# Side-chain substitutions in a minibinder against ribonuclease VapC

The target is the archaeal ribonuclease VapC.

Target sequence: MIIIDTDILIEIFDKKSEKGAEALKRVLESGEDISITAINLHEILYGLQKYAKPVMEVLRLPVLSYTKRDASLSAKIELEAESRGLPIRRTDAMIASIAINNGASLYTLDIKHFKPLEALGLKLFP

Starting binder sequence: GEKEVKKEYLEQLHALLSGNLAMLIKHPNLQKRMVKKIREADEKLEREGYTKEGVEEVMRELREFMEELREEARKIEAAEAKQ

The two are predicted to dock like this:
Amino acid sequence: MIIIDTDILIEIFDKKSEKGAEALKRVLESGEDISITAINLHEILYGLQKYAKPVMEVLRLPVLSYTKRDASLSAKIELEAESRGLPIRRTDAMIASIAINNGASLYTLDIKHFKPLEALGLKLFP
Amino acid sequence: GEKEVKKEYLEQLHALLSGNLAMLIKHPNLQKRMVKKIREADEKLEREGYTKEGVEEVMRELREFMEELREEARKIEAAEAKQ
Repeated sequence: MIIIDTDILIEIFDKKSEKGAEALKRVLESGEDISITAINLHEILYGLQKYAKPVMEVLRLPVLSYTKRDASLSAKIELEAESRGLPIRRTDAMIASIAINNGASLYTLDIKHFKPLEALGLKLFP
Repeated sequence: GEKEVKKEYLEQLHALLSGNLAMLIKHPNLQKRMVKKIREADEKLEREGYTKEGVEEVMRELREFMEELREEARKIEAAEAKQ
């Protein structure tokens, strides 16, 4: 399973960039199950709706919830990252927890913030 | 030039894929068939060069194939809804 992070979703649905086109091809060519998280959904819907852009195709994507189990792991990830001096956002920890608990790889352009979380069990889609 | 025509191809392919992403994700067998069709299109354009005529022909074929997949997906979903 691949979870598509918000920055990739922006390239696909907001900017409609060359990076977005390449990301679509890579994800589809992988043969993996594809999803986003509820955190990603919130972020992309906010961005699209703020500029009155269409949301229908985003609303059709499979979405993984942020559960009690994810919240428990997310808090641990955030605290451990802080103890190691890693500057992460709370939402990064939340997304990482969902990915880990679902055995998924995260597809993101924000390698600097997510790469260190591999030590905590996160897998990155290459 | 050929570089600009290739960019136009990628933009058209992007629009086709992003508009149908959820359907492809929901139907992995259809997704595999579309990926194969895209690979064949890419290979043809790389071999023959990115011309306006070549891109127009490839995009017509890709759009027609996507419409076939959309119809097949509707039939699968209709059959599942009757269970």

All structures and binding effects described here are computed rather than measured, and may be mistaken.

## Round 1: G19→R + L24→F

With G19→R + L24→F, predicted binding is much weaker than for the starting design, which serves as the reference until a variant improves on it. In the binder's first helix, L24 originally rests against target L28, while G19 only grazes target E57. The variant cannot be placed reliably on the target, so its contacts are unknown. Phenylalanine may be too bulky here, but its effect cannot be separated from the arginine's.

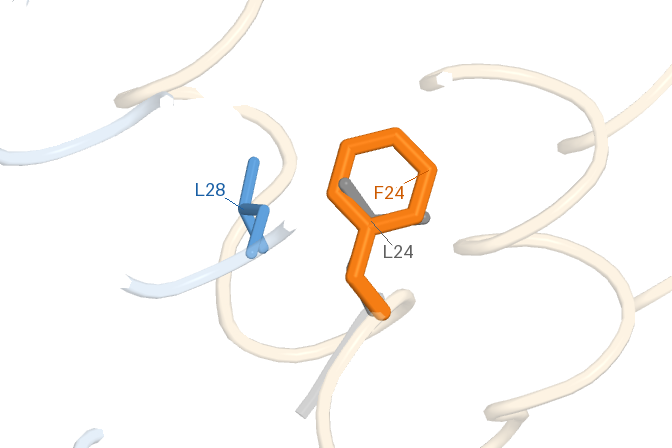
Binder L24→F beside target L28, with the old side chain in gray, the new one in orange and the target in blue. Only one of the repeated predictions is pictured each time, with dashes for its possible hydrogen bonds; the discussion ignores those that don't recur across predictions.

## Round 2: L17→Y + L24→R

The pair L17→Y + L24→R comes out far behind in the prediction. In the reference, binder L17 lies against target L24 and L28, and binder L24 also meets target L28. The variant has no dependable bound arrangement. A hydroxyl-bearing ring and a charged side chain are plausibly poor partners for these nonpolar target residues.

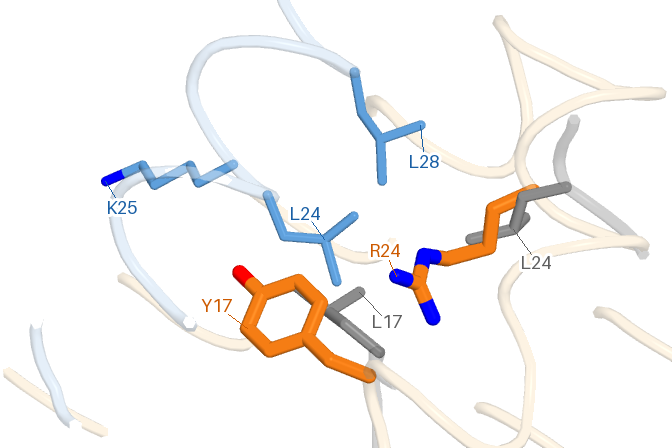
Binder L17→Y + L24→R with target L24, K25 and L28.

## Round 3: G19→F + A22→Y

The calculation disfavors G19→F + A22→Y. Binder F19 brushes target E57 as lightly as glycine does, and Y22 lies against target R60 just as alanine does. Elsewhere, binder H14 loses its hydrogen bond to the backbone of target S17. The rings add bulk without finding new partners and may shift how the helix sits.

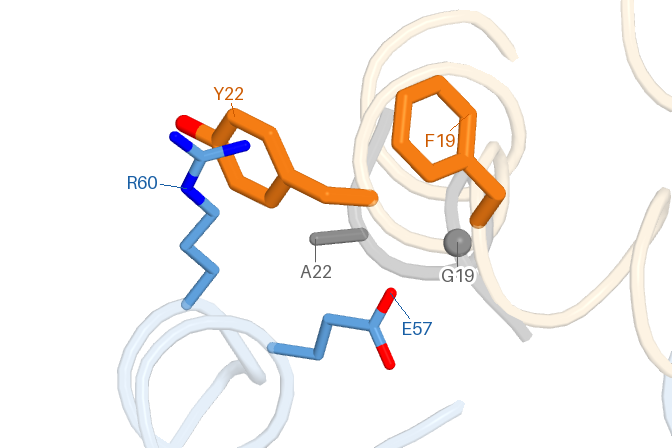
Binder G19→F + A22→Y with target E57 and R60.

## Round 4: N20→H

N20→H leaves predicted binding about the same and is not kept. Asparagine and histidine at this first-helix position both make only marginal contact with target E57, which suggests that neither contributes much to the interface.

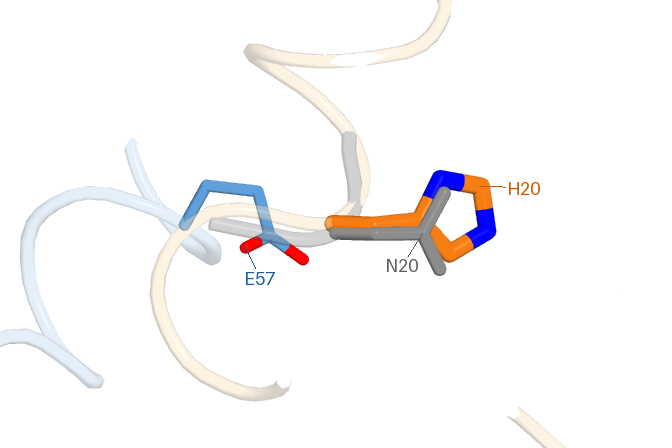
Binder N20→H near target E57.

## Round 5: G19→L

G19→L comes out roughly level with the reference in the prediction, so glycine stays. Like glycine, the leucine scarcely reaches target E57. Binder position 19 can evidently hold a larger side chain, so the loss of glycine is unlikely in itself to explain rounds 1 and 3.

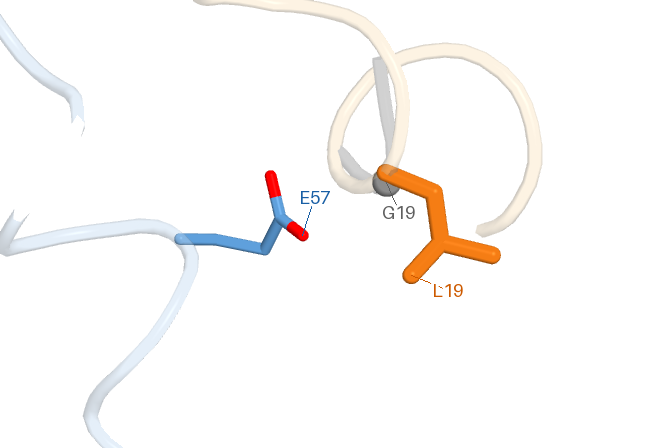
Binder G19→L near target E57.

## Round 6: L17→W + L21→H

Predicted binding is far weaker with L17→W + L21→H. In the reference, binder L21 nestles among target F13, L24, L28 and L61, and binder L17 shares target L24 and L28 with it. No trustworthy complex emerges for the variant. Tryptophan may crowd this hydrophobic patch, and burying a polar histidine there may be costly, but neither is tested alone.

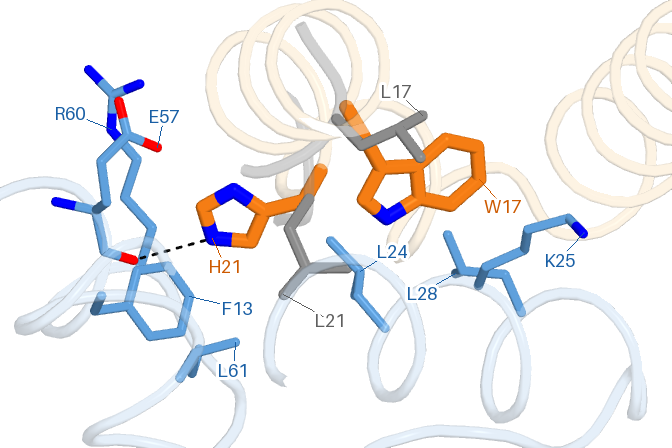
Binder L17→W + L21→H among target residues including F13, L24, L28 and L61.

## Round 7: L10→K + I25→F

L10→K + I25→F, both in the first helix, falls behind in the prediction. Binder L10 grazes target A21, whereas K10 has no lasting partner. F25 keeps the isoleucine's contacts with target I34 and P62 and adds I4, L28 and L61. However, binder H14 loses its hydrogen bond to target S17 and its contacts with target G20 and L24. A broader footprint at one position thus need not improve the whole interface.

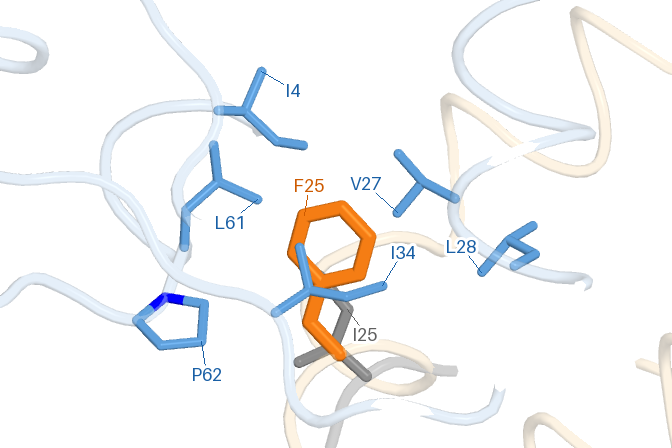
Binder I25→F with target I4, V27, L28, I34, L61 and P62.

## Round 8: Q31→R

Q31→R is favored by the calculation, and this variant becomes the reference. In the binder's second helix, Q31 lies against target L28 and hydrogen-bonds to its backbone. Arginine still leans on L28 but bonds instead to the backbone of target E32, in a loop. The gain may reflect a longer side chain whose hydrocarbon stem covers the leucine while its tip reaches a loop carbonyl. Although E32 is acidic, the modelled contact is not a salt bridge.

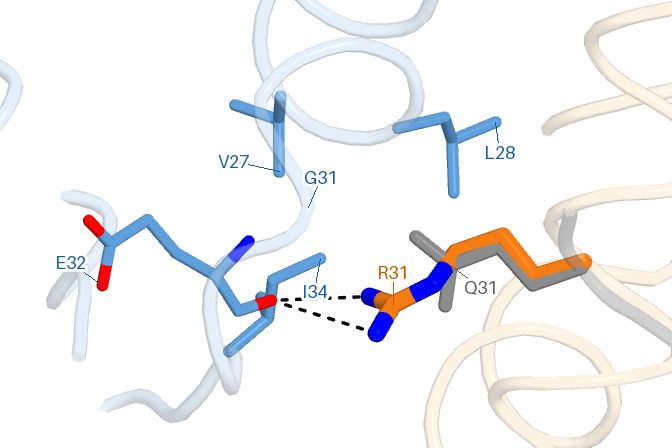
Binder Q31→R with target V27, L28, G31, E32 and I34.

## Round 9: L21→F + V35→N

Added to the R31 reference, L21→F + V35→N makes little difference to predicted binding and is not retained. Binder F21 keeps the leucine's partners, adds target I4 and V27, and forms a hydrogen bond from its backbone to target E57. In the second helix, N35 trades valine's packing against target L28 and E29 for a hydrogen bond to the L28 backbone. Binder H14 loses its links to target S17 and L24. Gains and losses may simply cancel.

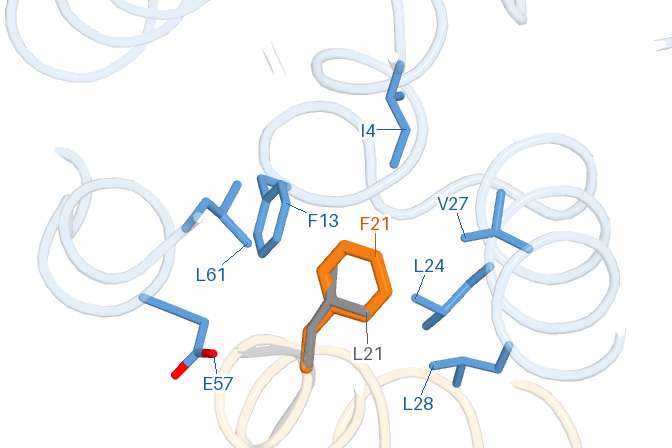
Binder L21→F with target I4, F13, L24, V27, L28, E57 and L61.

## Round 10: K26→R

The calculation is essentially indifferent to K26→R, and the reference stands. Binder K26, in the first helix, has no persistent target contact, and arginine only skims target R60. Preserving the charge at so peripheral a position would be expected to matter little.

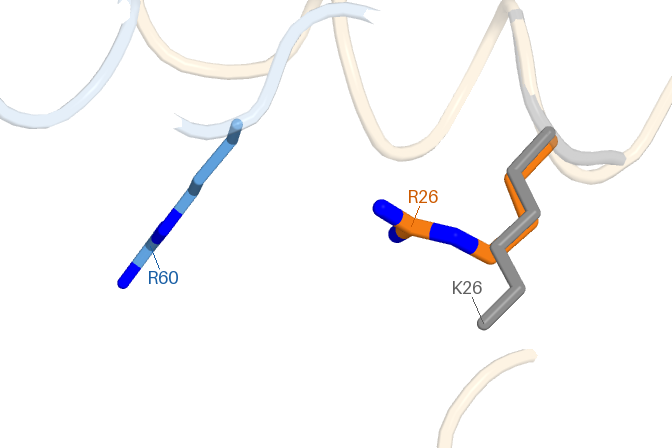
Binder K26→R near target R60.

## Round 11: S18→R

With S18→R, predicted binding is about unchanged, so serine remains. Binder S18, in the first helix, touches target F13. Arginine extends this contact to target I12 and K16, but brings its positive charge close to that lysine. Binder H14 also loses its links to target S17, G20 and L24. Repulsion and these losses may offset the added packing.

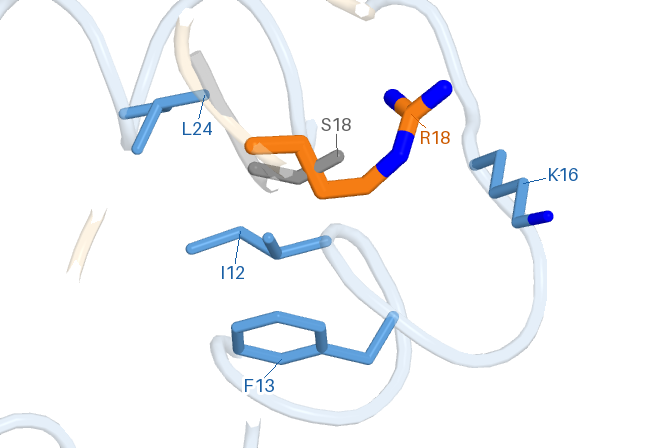
Binder S18→R with target I12, F13, K16 and L24.

## Round 12: I25→Y

I25→Y is strongly disfavored by the calculation. Binder I25 sits against target I34 and P62. Tyrosine leaves P62, contacts target L28, D33 and I34, and hydrogen-bonds to the backbone of target V27. Binder L21 gains target I34 and binder R31 gains a salt bridge to target D33, but L21 loses target F13 and L28, and binder L24 also loses target L28. Accommodating the tyrosine appears to pull the central leucines out of place, at a cost the new polar contacts do not repay.

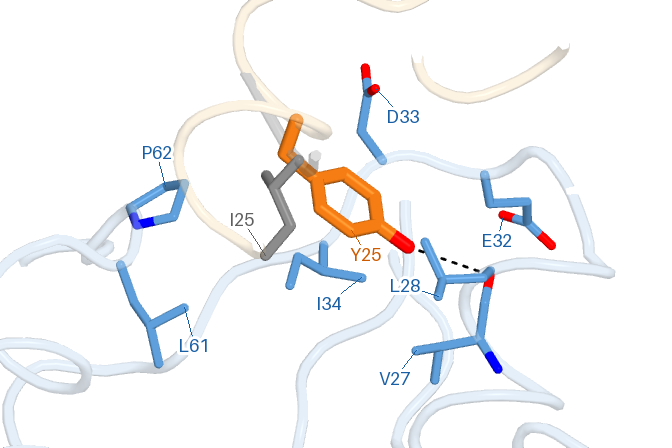
Binder I25→Y among target residues including V27, L28, D33, I34 and P62.

## Round 13: G19→Q + L24→R

G19→Q + L24→R ends up far behind in the prediction. The reference has binder G19 grazing target E57 and binder L24 against target L28, while the variant's placement is too uncertain to interpret. Every pair that replaces binder L24 has fared very poorly, whereas position 19 tolerates leucine. This points to L24 as important, although it is never changed alone.

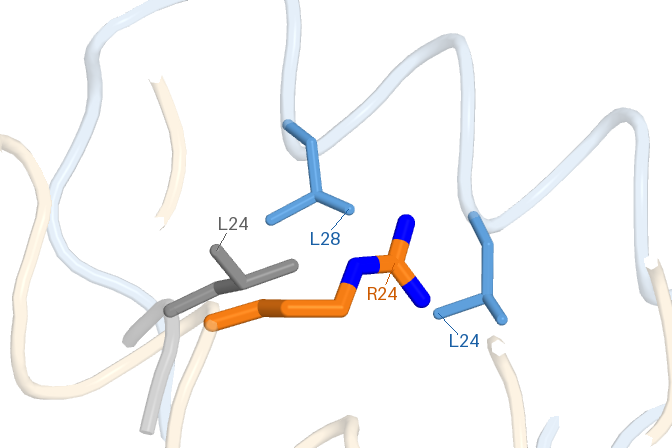
Binder L24→R with target L24 and L28.

## Round 14: L10→V + V35→G

Predicted binding weakens with L10→V + V35→G. Binder V10 meets target E18, where leucine only brushes target A21. G35 gives up valine's packing against target L28 and E29, retaining just a trace of contact with E29. Binder I38 gains target K25, but binder L21 loses target L28 and binder H14 loses its bond to target S17. Glycine, which removes nonpolar surface and tends to destabilize helices, is a plausible but unproven cause.

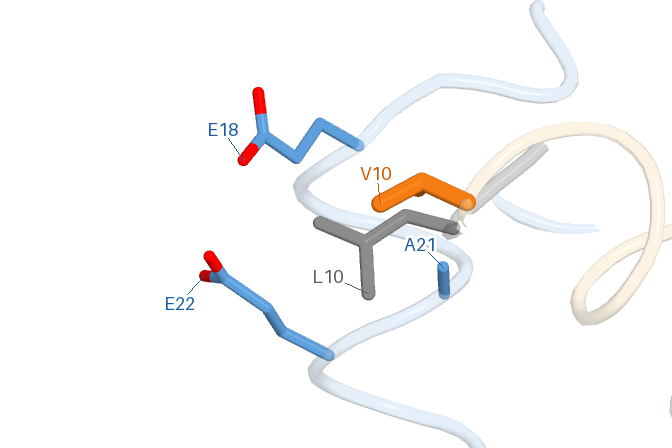
Binder L10→V with target E18, A21 and E22.

## Round 15: L13→M + A22→I

The first-helix pair L13→M + A22→I is disfavored by the calculation. Methionine, like leucine, hardly reaches target K25, while I22 adds target L61 to alanine's contact with R60. Binder L21 loses target F13, and binder H14 loses target S17 and L24. Together with round 3, this suggests that position 22 has little spare room, though both rounds include another substitution.

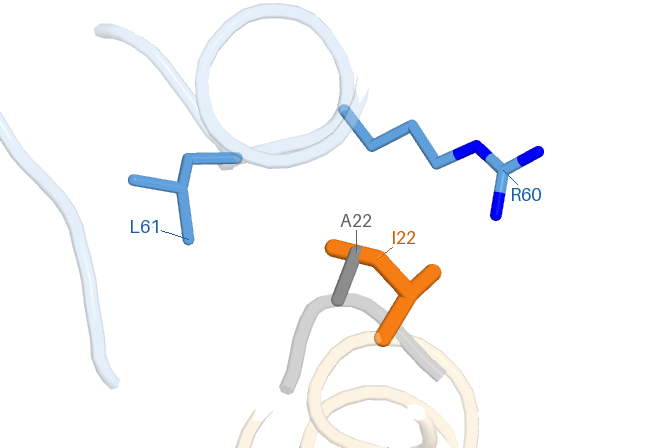
Binder A22→I with target R60 and L61.

## Round 16: H14→D + S18→D

H14→D + S18→D gives much weaker predicted binding. Binder H14, in the first helix, hydrogen-bonds to the backbones of target I12 and S17 and contacts target I12, K16, G20, A21 and L24. Aspartate retains only A21. Binder D18 exchanges serine's contact with target F13 for a salt bridge to K16, while binder L17 loses target L24 and binder V35 loses target E29. A charged aspartate cannot donate hydrogen bonds to backbone carbonyls, which may make it a poor fit at position 14.

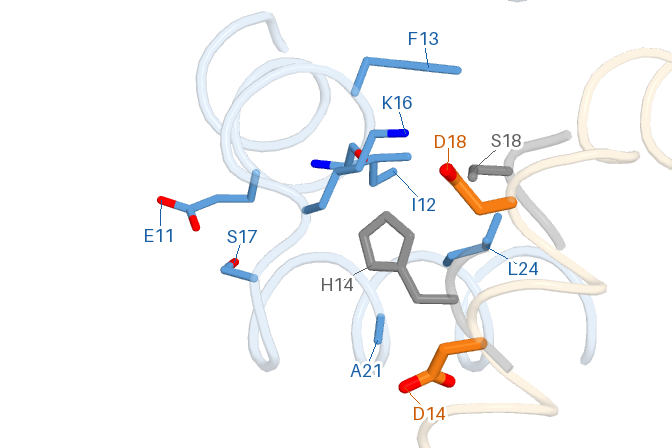
Binder H14→D + S18→D among target residues including I12, F13, K16, S17 and A21.

## Round 17: R31→L

R31→L falls far behind the reference in the prediction. Leucine preserves the contact with target L28, but its side chain cannot hydrogen-bond to the backbone of target E32. Binder L24 also loses target L28, and binder H14 loses target S17 and L24. Since glutamine and arginine both bond to the target backbone, position 31 appears to need a donor as well as nonpolar contact.

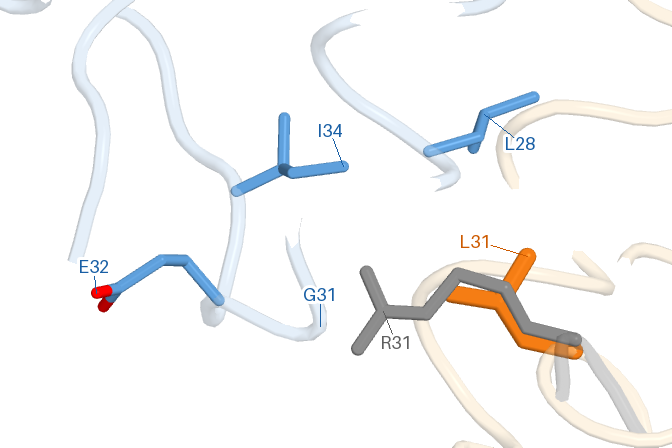
Binder R31→L with target L28, G31, E32 and I34.

## Round 18: H14→N + D42→E

Predicted binding is much stronger with H14→N + D42→E, and both substitutions join the reference. Binder N14 hydrogen-bonds to the backbones of target E11 and S17, where histidine uses I12 and S17. It still touches target I12, K16 and A21, but no longer G20 or L24. In the second helix, E42 keeps aspartate's salt bridge to target K25 and also lies against that side chain. Binder L10 settles onto target A21, while binder L21 loses target L28.

The compact amide may suit the target backbone better than a ring, and glutamate's extra methylene may ease its reach to the lysine. How the gain divides between them is unresolved.

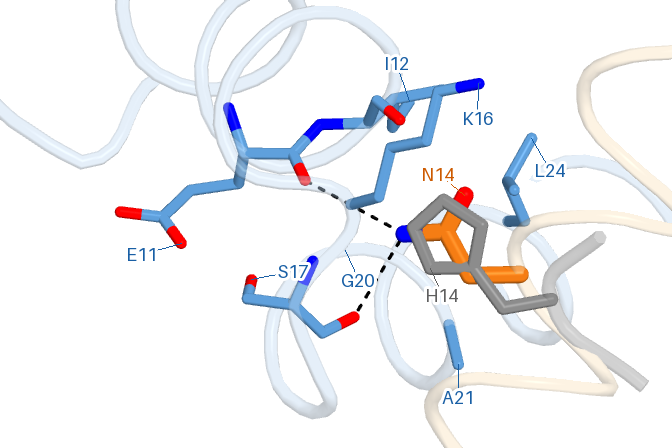
Binder H14→N among target residues including E11, I12, K16, S17 and A21.

## The final design: H14→N + Q31→R + D42→E

The best design overall carries the substitutions of rounds 8 and 18, and comes out far ahead of the starting design in the prediction, with a confidently modelled interface.

Final binder sequence: GEKEVKKEYLEQLNALLSGNLAMLIKHPNLRKRMVKKIREAEEKLEREGYTKEGVEEVMRELREFMEELREEARKIEAAEAKQ

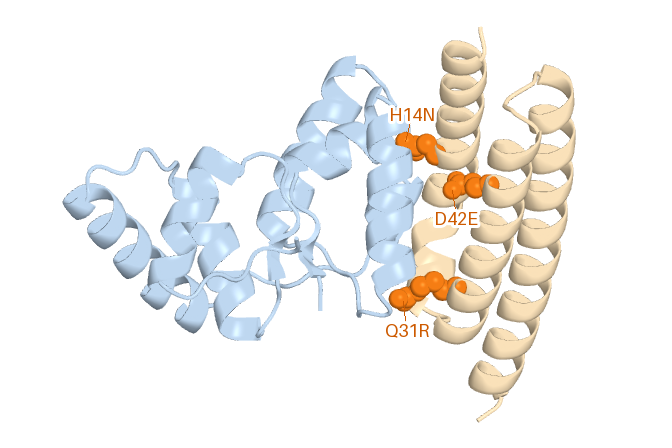
The whole final complex, with the target in pale blue, the binder in pale orange and the side chains from H14→N + Q31→R + D42→E as orange spheres.

## What the predictions favor against VapC

The predictions favor a hydrophobic center in which binder L17, L21, L24 and I25 cover target F13, L24, L28, I34, L61 and P62, supported by binder V35 against target L28 and E29. Medium-sized aliphatic side chains are the safest choice here, although phenylalanine at position 21 is tolerated in one pairing.

Around this center, the calculation favors hydrogen-bond donors that reach the target backbone: asparagine at binder position 14, for target E11 and S17, and arginine at 31, for target E32. An acidic residue at 42 complements target K25, with glutamate favored in combination with N14. Binder positions 19, 20 and 26 are peripheral, and the single substitutions tried there change little.

The clearest choices to avoid in the binder are tyrosine at 25 and leucine at 31. Paired substitutions also caution against aspartate at 14, large rings at 17, histidine at 21, bulk at 22, arginine or phenylalanine at 24, and glycine at 35. In these predictions, a larger side chain that gains local contacts often costs others nearby, so its value depends on the fit of the whole interface.